Designing a minibinder against a HEAT domain containing protein

The target is a HEAT domain containing protein from Desulfovibrionales.

Target sequence: MSRKVKKDILRLLEQSDSQEVEKVLRPFPPEKVLPGLFAGLLSTKEKVKWNAVVGFGAVVDSLAAESLEKARIVMRRFMWMLNDESGGIGWGVPESMGEIMAVNPHLATEYHQILISYLREEENEKDNFLEYAPLRRGAFWGIARLAQGNELLAKKAWPKVKKTFREELDPYILAYSLLYAKEIGLHIPRKFPFPLGFKVHIFWNRQFWDISFGELIDFKL

Starting binder sequence: MREEELEKRVDPEVLERLKLSMGEEQFQAFLDFLDRKGVSVEDFGDEPFEVLVDLVEDYMDYLQSQR

Modelled complex:
């Protein structure tokens, strides 16, 4: 694996506005970009991490157009990275799965149930549930993003997501559940564990927001 | 490799992220894996983040091969 190519992609992710990442990356051969995107997910620079997520959508969509099986290999690598036995970090992976499925309907059809399985433990499911909250935040972001691209498939997550409005203690999981509900046109209850003035720092619609729960409920970002 | 040796080469914020993601047991196993590979501080060169990423990928591949 070429470290120079990885470093060049990381620099592009850092330098690009998030609204331009797809345009900047699509001209490159997808297989040359992917290693840099995987590395970008591990970055502590939030711009780099989120630009890697955005990049995965465009790049894996291009890869799927060349070879659907190669795109499936990327999805299976993500699933491995989220497996407890992998030693994998998994950081940014559920977000990237959601972004890819928002852009590519074929991969959404094949993999949406996997992403949904990460959200909440259920009696009749294998334990895919992401117990580590930072990864689970990503899965909720991913489902909200999927709703923008593939509403009907994303709606299948509603039984798990709706419980968030009564039970959730993680403000980011709750914020992403609100984004999801707004995307699928569901009524958002005003009652939750956090004051409406509580602020979160989120990435949505290719930009960063510092926004309160009250604002998140009342406005469409 | 000992954690303190890794701290000399890797940005502390990156290392903290890695430790939190892996958990204590997996992080120690990762360090043991690096020892078995003979990885030293000098192997990080001028690209410590990129080298760390490659080593984590190698560790994940190693664990997958053991299944």
């Amino acid at each position: 694996m070429s470290r120079k190519v990885k470093k060049d992609i990381l620099r592009l992710l850092e330098q690009s506005d998030s609204q331009e990442v797809e345009k900047v990356l699509r001209p490159f051969p997808p297989e040359k970009v992917l290693p840099g995107l995987f590395a970008g997910l591990l970055s502590t620079k939030e711009k780099v991490k989120w630009n890697a997520v955005v990049g995965f959508g465009a790049v894996v969509d291009s890869l799927a157009a060349e070879s659907l099986e190669k795109a499936r290999i990327v999805m299976r690598r993500f699933m491995w990275m989220l497996n407890d036995e992998s030693g994998g970090i998994g950081w940014g992976v559920p977000e990237s799965m959601g972004e890819i499925m928002a852009v590519n309907p074929h991969l959404a059809t094949e993999y949406h149930q996997i992403l949904i399985s990460y959200l909440r433990e259920e009696e009749n499911e294998k334990d895919n549930f992401l117990e580590y909250a930072p990864l689970r935040r990503g899965a909720f972001w991913g489902i909200a993003r999927l709703a923008q691209g593939n509403e009907l498939l994303a709606k299948k997550a509603w039984p798990k997501v709706k419980k968030t409005f009564r039970e959730e203690l993680d403000p980011y999981i709750l914020a992403y559940s609100l984004l999801y509900a707004k995307e699928i046109g569901l009524h958002i209850p005003r009652k939750f564990p956090f004051p409406l003035g509580f602020k979160v720092h989120i990435f949505w619609n290719r930009q960063f927001w510092d926004i309160s729960f009250g604002e998140l409920i009342d406005f469409k970002l | 490799m000992r954690e303190e040796e890794l701290e000399k080469r890797v940005d502390p914020e990156v290392l903290e992220r890695l430790k939190l993601s892996m958990g204590e047991e997996q992080f120690q196993a990762f360090l043991d894996f690096l020892d078995r590979k003979g990885v030293s501080v000098e192997d990080f060169g001028d690209e410590p983040f990129e080298v760390l990423v490659d080593l984590v990928e190698d560790y994940m591949d190693y664990l997958q091969s053991q299944r």

All complexes described here are computed models, and all outcomes are predictions drawn from them rather than measurements.

The first variant changes binder Ser21 to Trp in helix 2, where the serine rests against target Ile89. The mutation is predicted to diminish binding greatly. The binder has no reliable modelled placement, perhaps because the rigid indole is too bulky for this site. The starting sequence remains the working design.

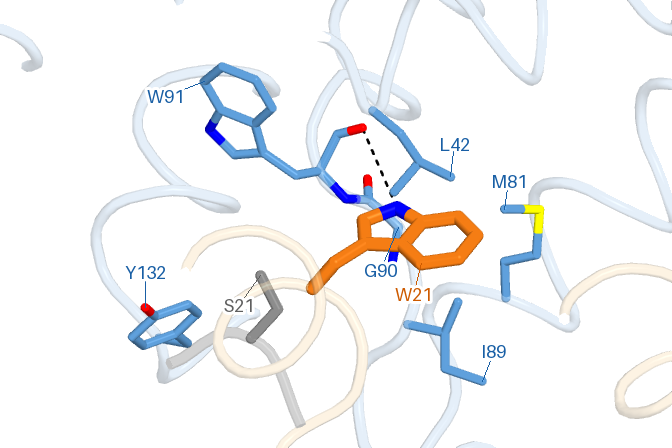
Ser21 to Trp near target Ile89, Trp91 and Tyr132, with the old side chain gray, the new one orange and target residues blue. In every panel, a dashed line is a polar contact in that particular model; some don't hold up in repeat predictions, and the text doesn't count them.

Binder Arg17 to Val is next paired with Leu63 to Val. Arg17, in helix 2, hydrogen bonds to the backbone of target Ser43 and lies against Thr44 and Trp91, while Leu63, in helix 4, touches target Ser86. The pair is predicted to be deleterious and is dropped. No clear binding arrangement emerges. Valine shortens both side chains and cannot make arginine's hydrogen bond, so either change could be responsible.

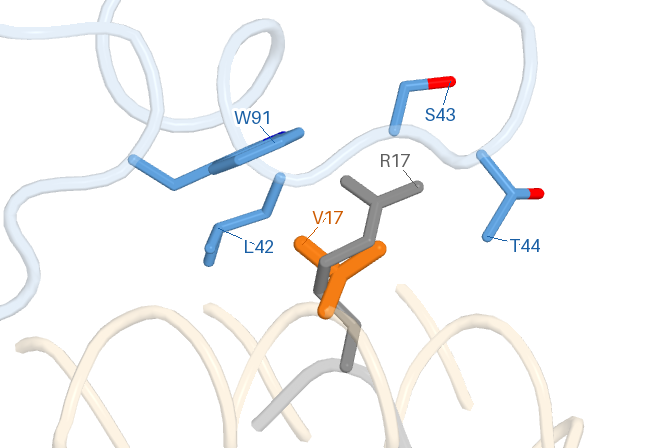
Arg17 to Val beside target Ser43, Thr44 and Trp91.

In helix 3, binder Gln26 to Glu alters a residue that only grazes target Asp84, Glu85 and Gly87. This is predicted to be strongly deleterious and is not kept. The modelled complex is uncertain, but a new negative charge would plausibly be repelled by this acidic loop.

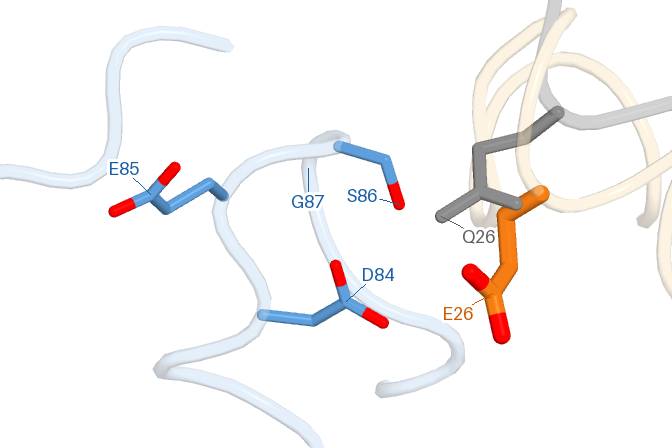
Gln26 to Glu beside target Asp84, Glu85 and Gly87.

Binder Arg17 to Met replaces the side chain that meets target Ser43, Thr44 and Trp91. On its own, it is predicted to diminish binding sharply, and arginine stays. The model settles on no dependable orientation. Methionine keeps a long, flexible chain, which suggests that the charged, hydrogen-bonding tip of arginine is what matters.

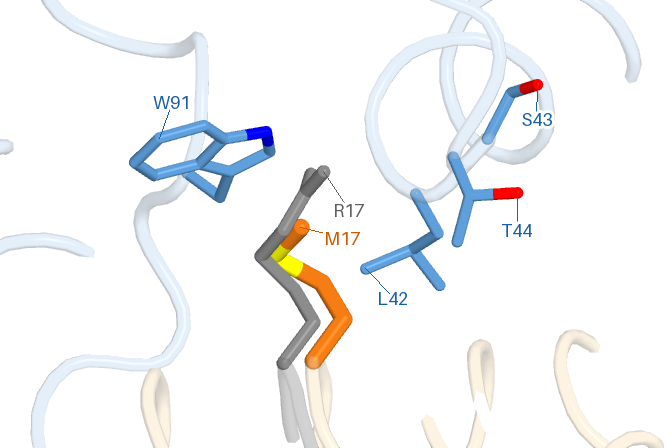
Arg17 to Met beside target Ser43, Thr44 and Trp91.

Binder Leu63 to Gly removes the side chain that touches target Ser86. The variant is predicted to diminish binding and is set aside. Its contacts cannot be assigned with confidence, although lost packing and glycine's tendency to loosen a helix are both possible causes.

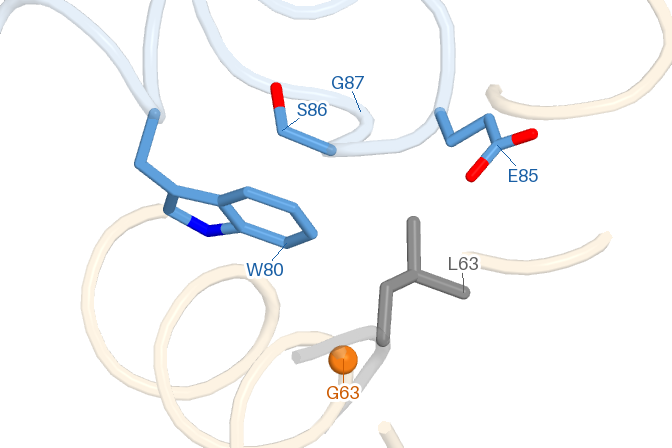
Leu63 to Gly near target Trp80 and Ser86.

Another variant combines binder Leu20 to Met and Met22 to Ser in helix 2 with Glu57 to Leu in helix 4. The original residues touch the target only lightly: Leu20 at Tyr132, Met22 at Gly87, and Glu57 at Lys6, Phe38 and Arg77. The combination is predicted to be highly deleterious and is discarded. It yields no well-defined complex. Removing a carboxylate near two basic residues may contribute, but the three effects cannot be separated.

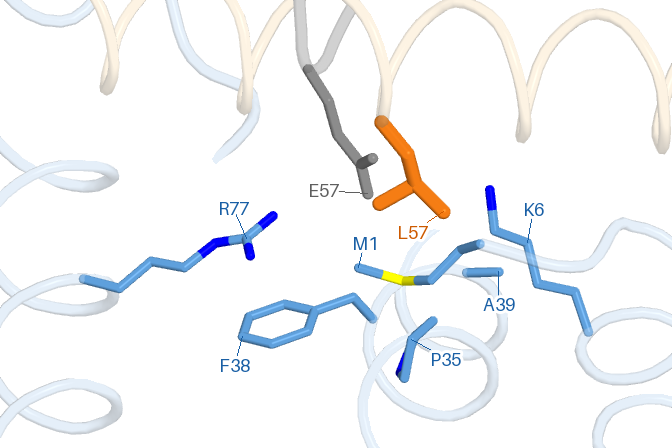
Glu57 to Leu near target Lys6, Phe38 and Arg77.

Binder Gln26 to Lys returns to the glutamine that skims target Asp84, Glu85 and Gly87. The mutation is predicted to boost binding and enters the working design. Lys26 hydrogen bonds to the backbone of target Asp84, while binder Tyr59 loses contact with target Gly87. Taken with the glutamate result, this suggests that the acidic loop prefers a positively charged hydrogen bond donor.

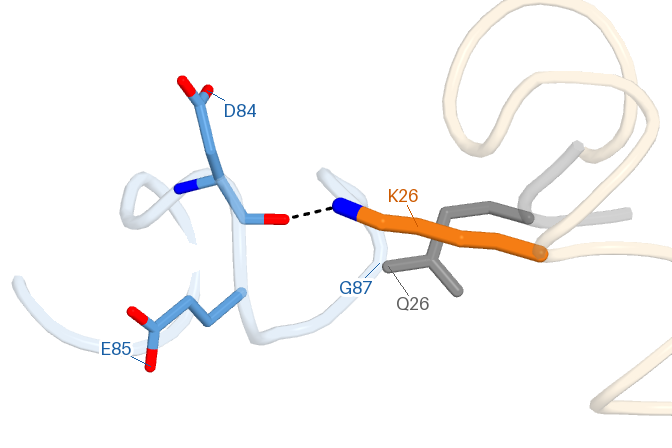
Gln26 to Lys beside target Asp84, Glu85 and Gly87.

At the binder's C-terminus, Arg67 to Ala trims a residue that lies against target Trp80 and forms a salt bridge with Glu85. Relative to the Lys26 design, this is predicted to be deleterious, so arginine is retained. Ala67 makes no lasting contact. Binder Met60 trades its backbone hydrogen bond to target Trp80 for packing, and binder Gln64 gains a hydrogen bond to target Arg77, but these shifts apparently do not compensate.

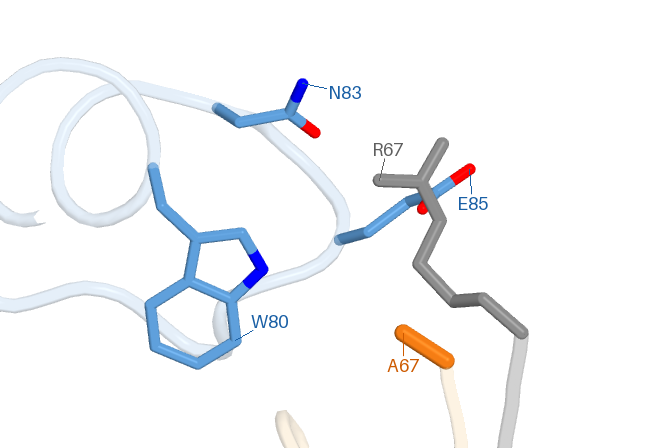
Arg67 to Ala near target Trp80 and Glu85.

Three mutations then arrive together in binder helix 4: Phe49 to Leu, Glu50 to Asp and Leu63 to Ile. In the working design, Phe49 sits against target Leu10, Ala39, Leu42 and Ser43, Glu50 against target Lys6, Lys7 and Leu10, and Leu63 against target Ser86. The variant is predicted to diminish binding severely and is rejected. The binder's position becomes uncertain. Leucine may cover the largely nonpolar patch less fully than a phenyl ring, though the other changes could also matter.

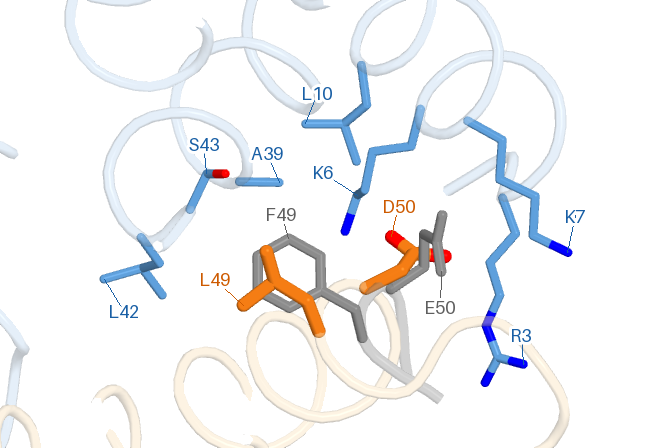
Phe49 to Leu and Glu50 to Asp near target Lys6, Lys7, Leu10, Ala39 and Leu42.

The next variant carries binder Leu18 to Gln, Phe49 to His and Val56 to Glu. Leu18 in helix 2 and Val56 in helix 4 both contact target Ile89, and Phe49 covers the patch around target Leu10 and Leu42. This set is predicted to be strongly deleterious and is not adopted. No trustworthy complex forms in the model, probably because polar groups are costly to bury against hydrophobic surfaces.

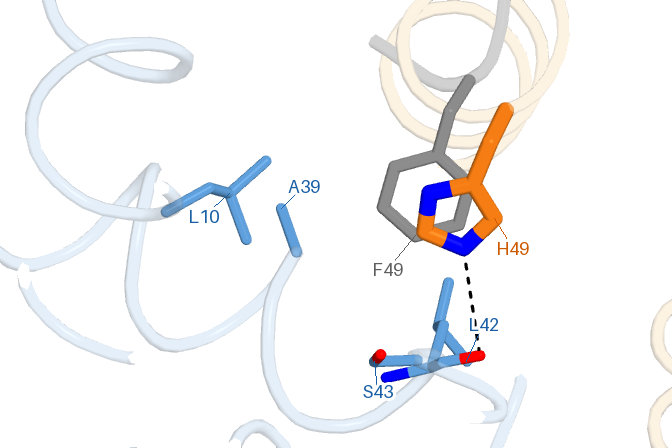
Phe49 to His near target Leu10, Ala39, Leu42 and Ser43.

Binder Val53 to Ile enlarges a helix 4 residue that presses on target Ala39 and Leu42. It is predicted to diminish binding, leaving the working design unchanged. Ile53 keeps the same partners, and binder Ser21 gains a hydrogen bond to the backbone of target Gly88. These contacts do not explain the decline, though crowding at position 53 is possible.

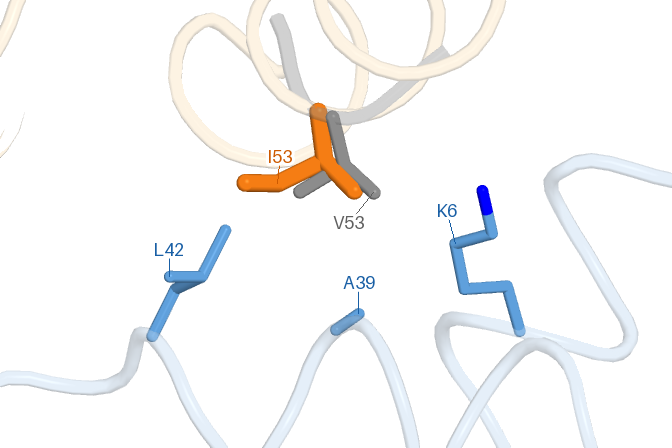
Val53 to Ile beside target Ala39 and Leu42.

Binder Ser21 to Gln is then combined with Val53 to Ala. At this stage Ser21 only brushes target Gly87, Gly88 and Tyr132, while Val53 meets target Ala39 and Leu42. Together they are predicted to be beneficial, and both are carried forward. Gln21 lies against target Ile89 and Tyr132 and hydrogen bonds to the backbone of Gly90, while Ala53 retains only target Ala39.

Farther along helix 4, binder Met60 exchanges its backbone hydrogen bond to target Trp80 for packing, and binder Gln64 gains a hydrogen bond to target Arg77. Binder Leu63 and Arg67 lose their packing against target Ser86 and Trp80, respectively. Glutamine may reach the loop backbone without tryptophan's bulk, and alanine may let helix 4 settle more comfortably, but neither mutation is tested alone.

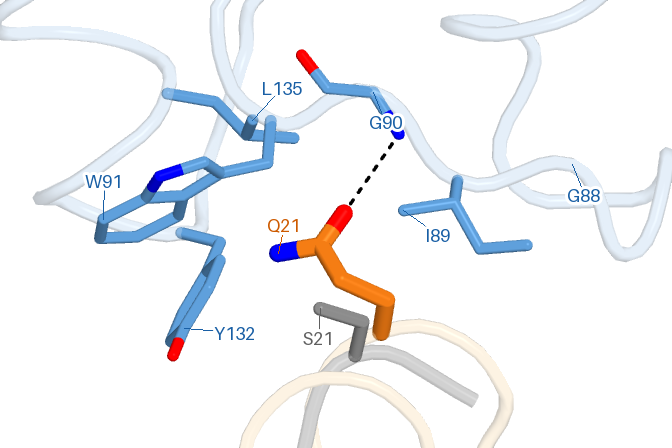
Ser21 to Gln near target Ile89, Gly90 and Tyr132.

Binder Arg17 to Met now accompanies Phe49 to His. The arginine engages target Ser43, Thr44 and Trp91, and the phenylalanine meets target Leu10, Ala39, Leu42 and Ser43. The pair is predicted to diminish binding greatly and is dropped. The model again cannot place the binder reliably. Losing Arg17 could suffice, given its earlier replacement alone, so the share due to histidine is unknown.

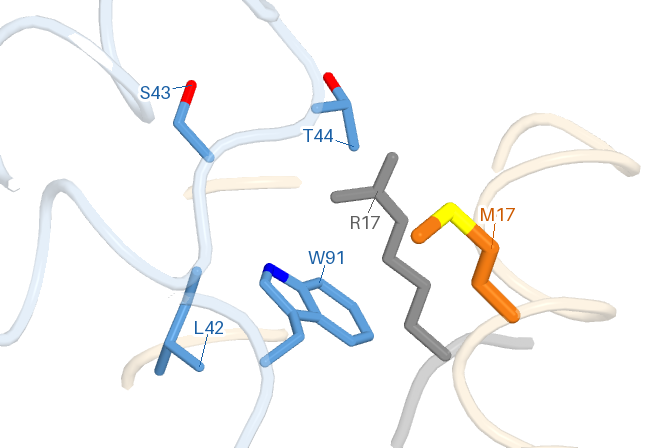
Arg17 to Met near target Leu42, Ser43, Thr44 and Trp91.

A further variant joins binder Glu13 to Arg, Leu20 to Ala and Asp54 to Asn. In helix 2, Glu13 contacts target Thr44 and Leu20 grazes target Tyr132. In helix 4, Asp54 forms salt bridges with target Arg3 and Lys6. The trio is predicted to be highly deleterious and is discarded. Arg13 and Ala20 keep their predecessors' contacts. Asn54 touches and hydrogen bonds to target Lys6 but forms no salt bridge, and binder Val51 loses contact with target Arg3. Lost charge pairing is a likely cause, although the charge reversal at position 13 and the smaller residue at 20 may contribute.

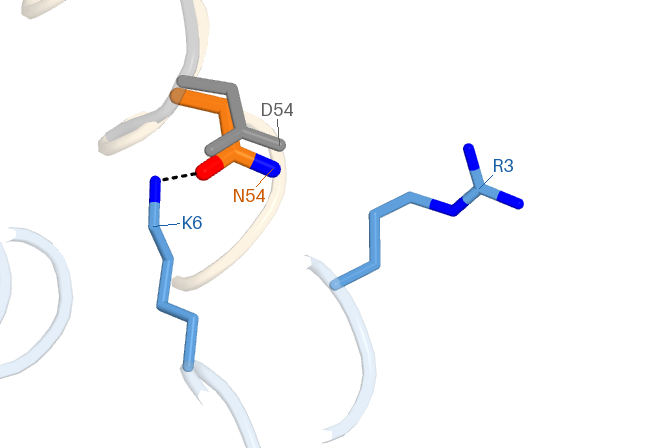
Asp54 to Asn beside target Arg3 and Lys6.

Binder Val14 to Leu comes with Ser40 to Thr and Leu52 to Phe. Val14 in helix 2 rests on target Thr44, whereas Ser40 in a loop and Leu52 in helix 4 have no persistent target contact. The variant is predicted to boost binding and becomes the working design. Leu14 only skims target Leu42 and Thr44, and neither Thr40 nor Phe52 engages the target steadily. Binder Gln21 gains packing against target Gly88 and Gly90, as does binder Val56 against target Ile89. The mutated residues' own contacts do not explain the gain, which may reflect an adjustment of the binder's helices.

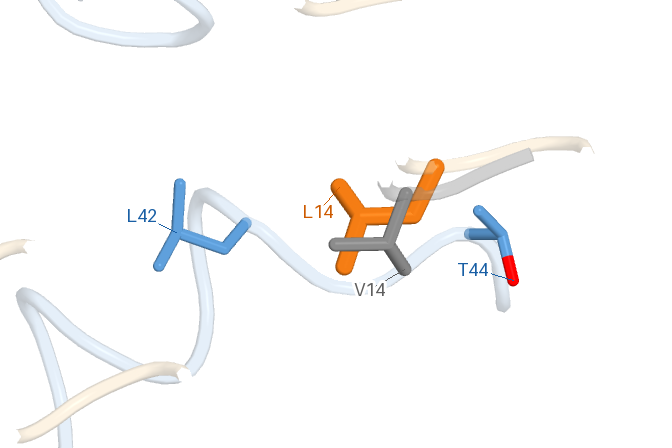
Val14 to Leu near target Leu42 and Thr44.

This design is the best overall and is predicted to bind far better than the start. It carries Val14 to Leu, Ser21 to Gln, Gln26 to Lys, Ser40 to Thr, Leu52 to Phe and Val53 to Ala, and its interface is modelled with confidence.

Final binder sequence: MREEELEKRVDPELLERLKLQMGEEKFQAFLDFLDRKGVTVEDFGDEPFEVFADLVEDYMDYLQSQR

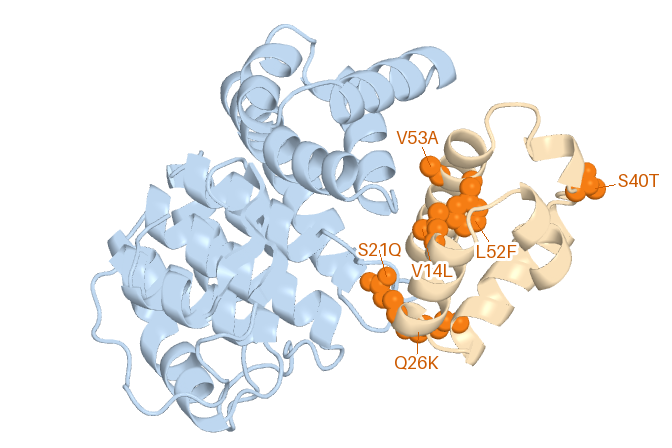
The whole final complex, with the target pale blue, the binder pale orange and side chains that differ from the start as orange spheres.

The predictions favor a binder with a hydrophobic center to its interface. Binder Phe49 covers target Leu10, Ala39 and Leu42, while binder Leu18, Met22, Val56 and Met60 gather around target Ile89, and binder Met60 and Leu63 meet target Trp80. Long polar side chains reach the backbone of the target's loops: binder Arg17 to Ser43, Gln21 to Gly90 and Trp91, and Lys26 to Asp84. A small residue at binder position 53 is favored, at least alongside Gln21.

Complementary charges complete the modelled interface. Binder Asp54 pairs with target Arg3 and Lys6, Glu47 with target Lys7, Glu57 and Asp61 with target Arg77, and Arg67 with target Glu85. In the binder, single mutations argue against tryptophan at 21, an acid at 26, isoleucine at 53, glycine at 63 and nonpolar replacements for Arg17 or Arg67. Less directly, the combined variants argue against replacing Phe49, neutralizing Asp54 or making positions 18 and 56 polar.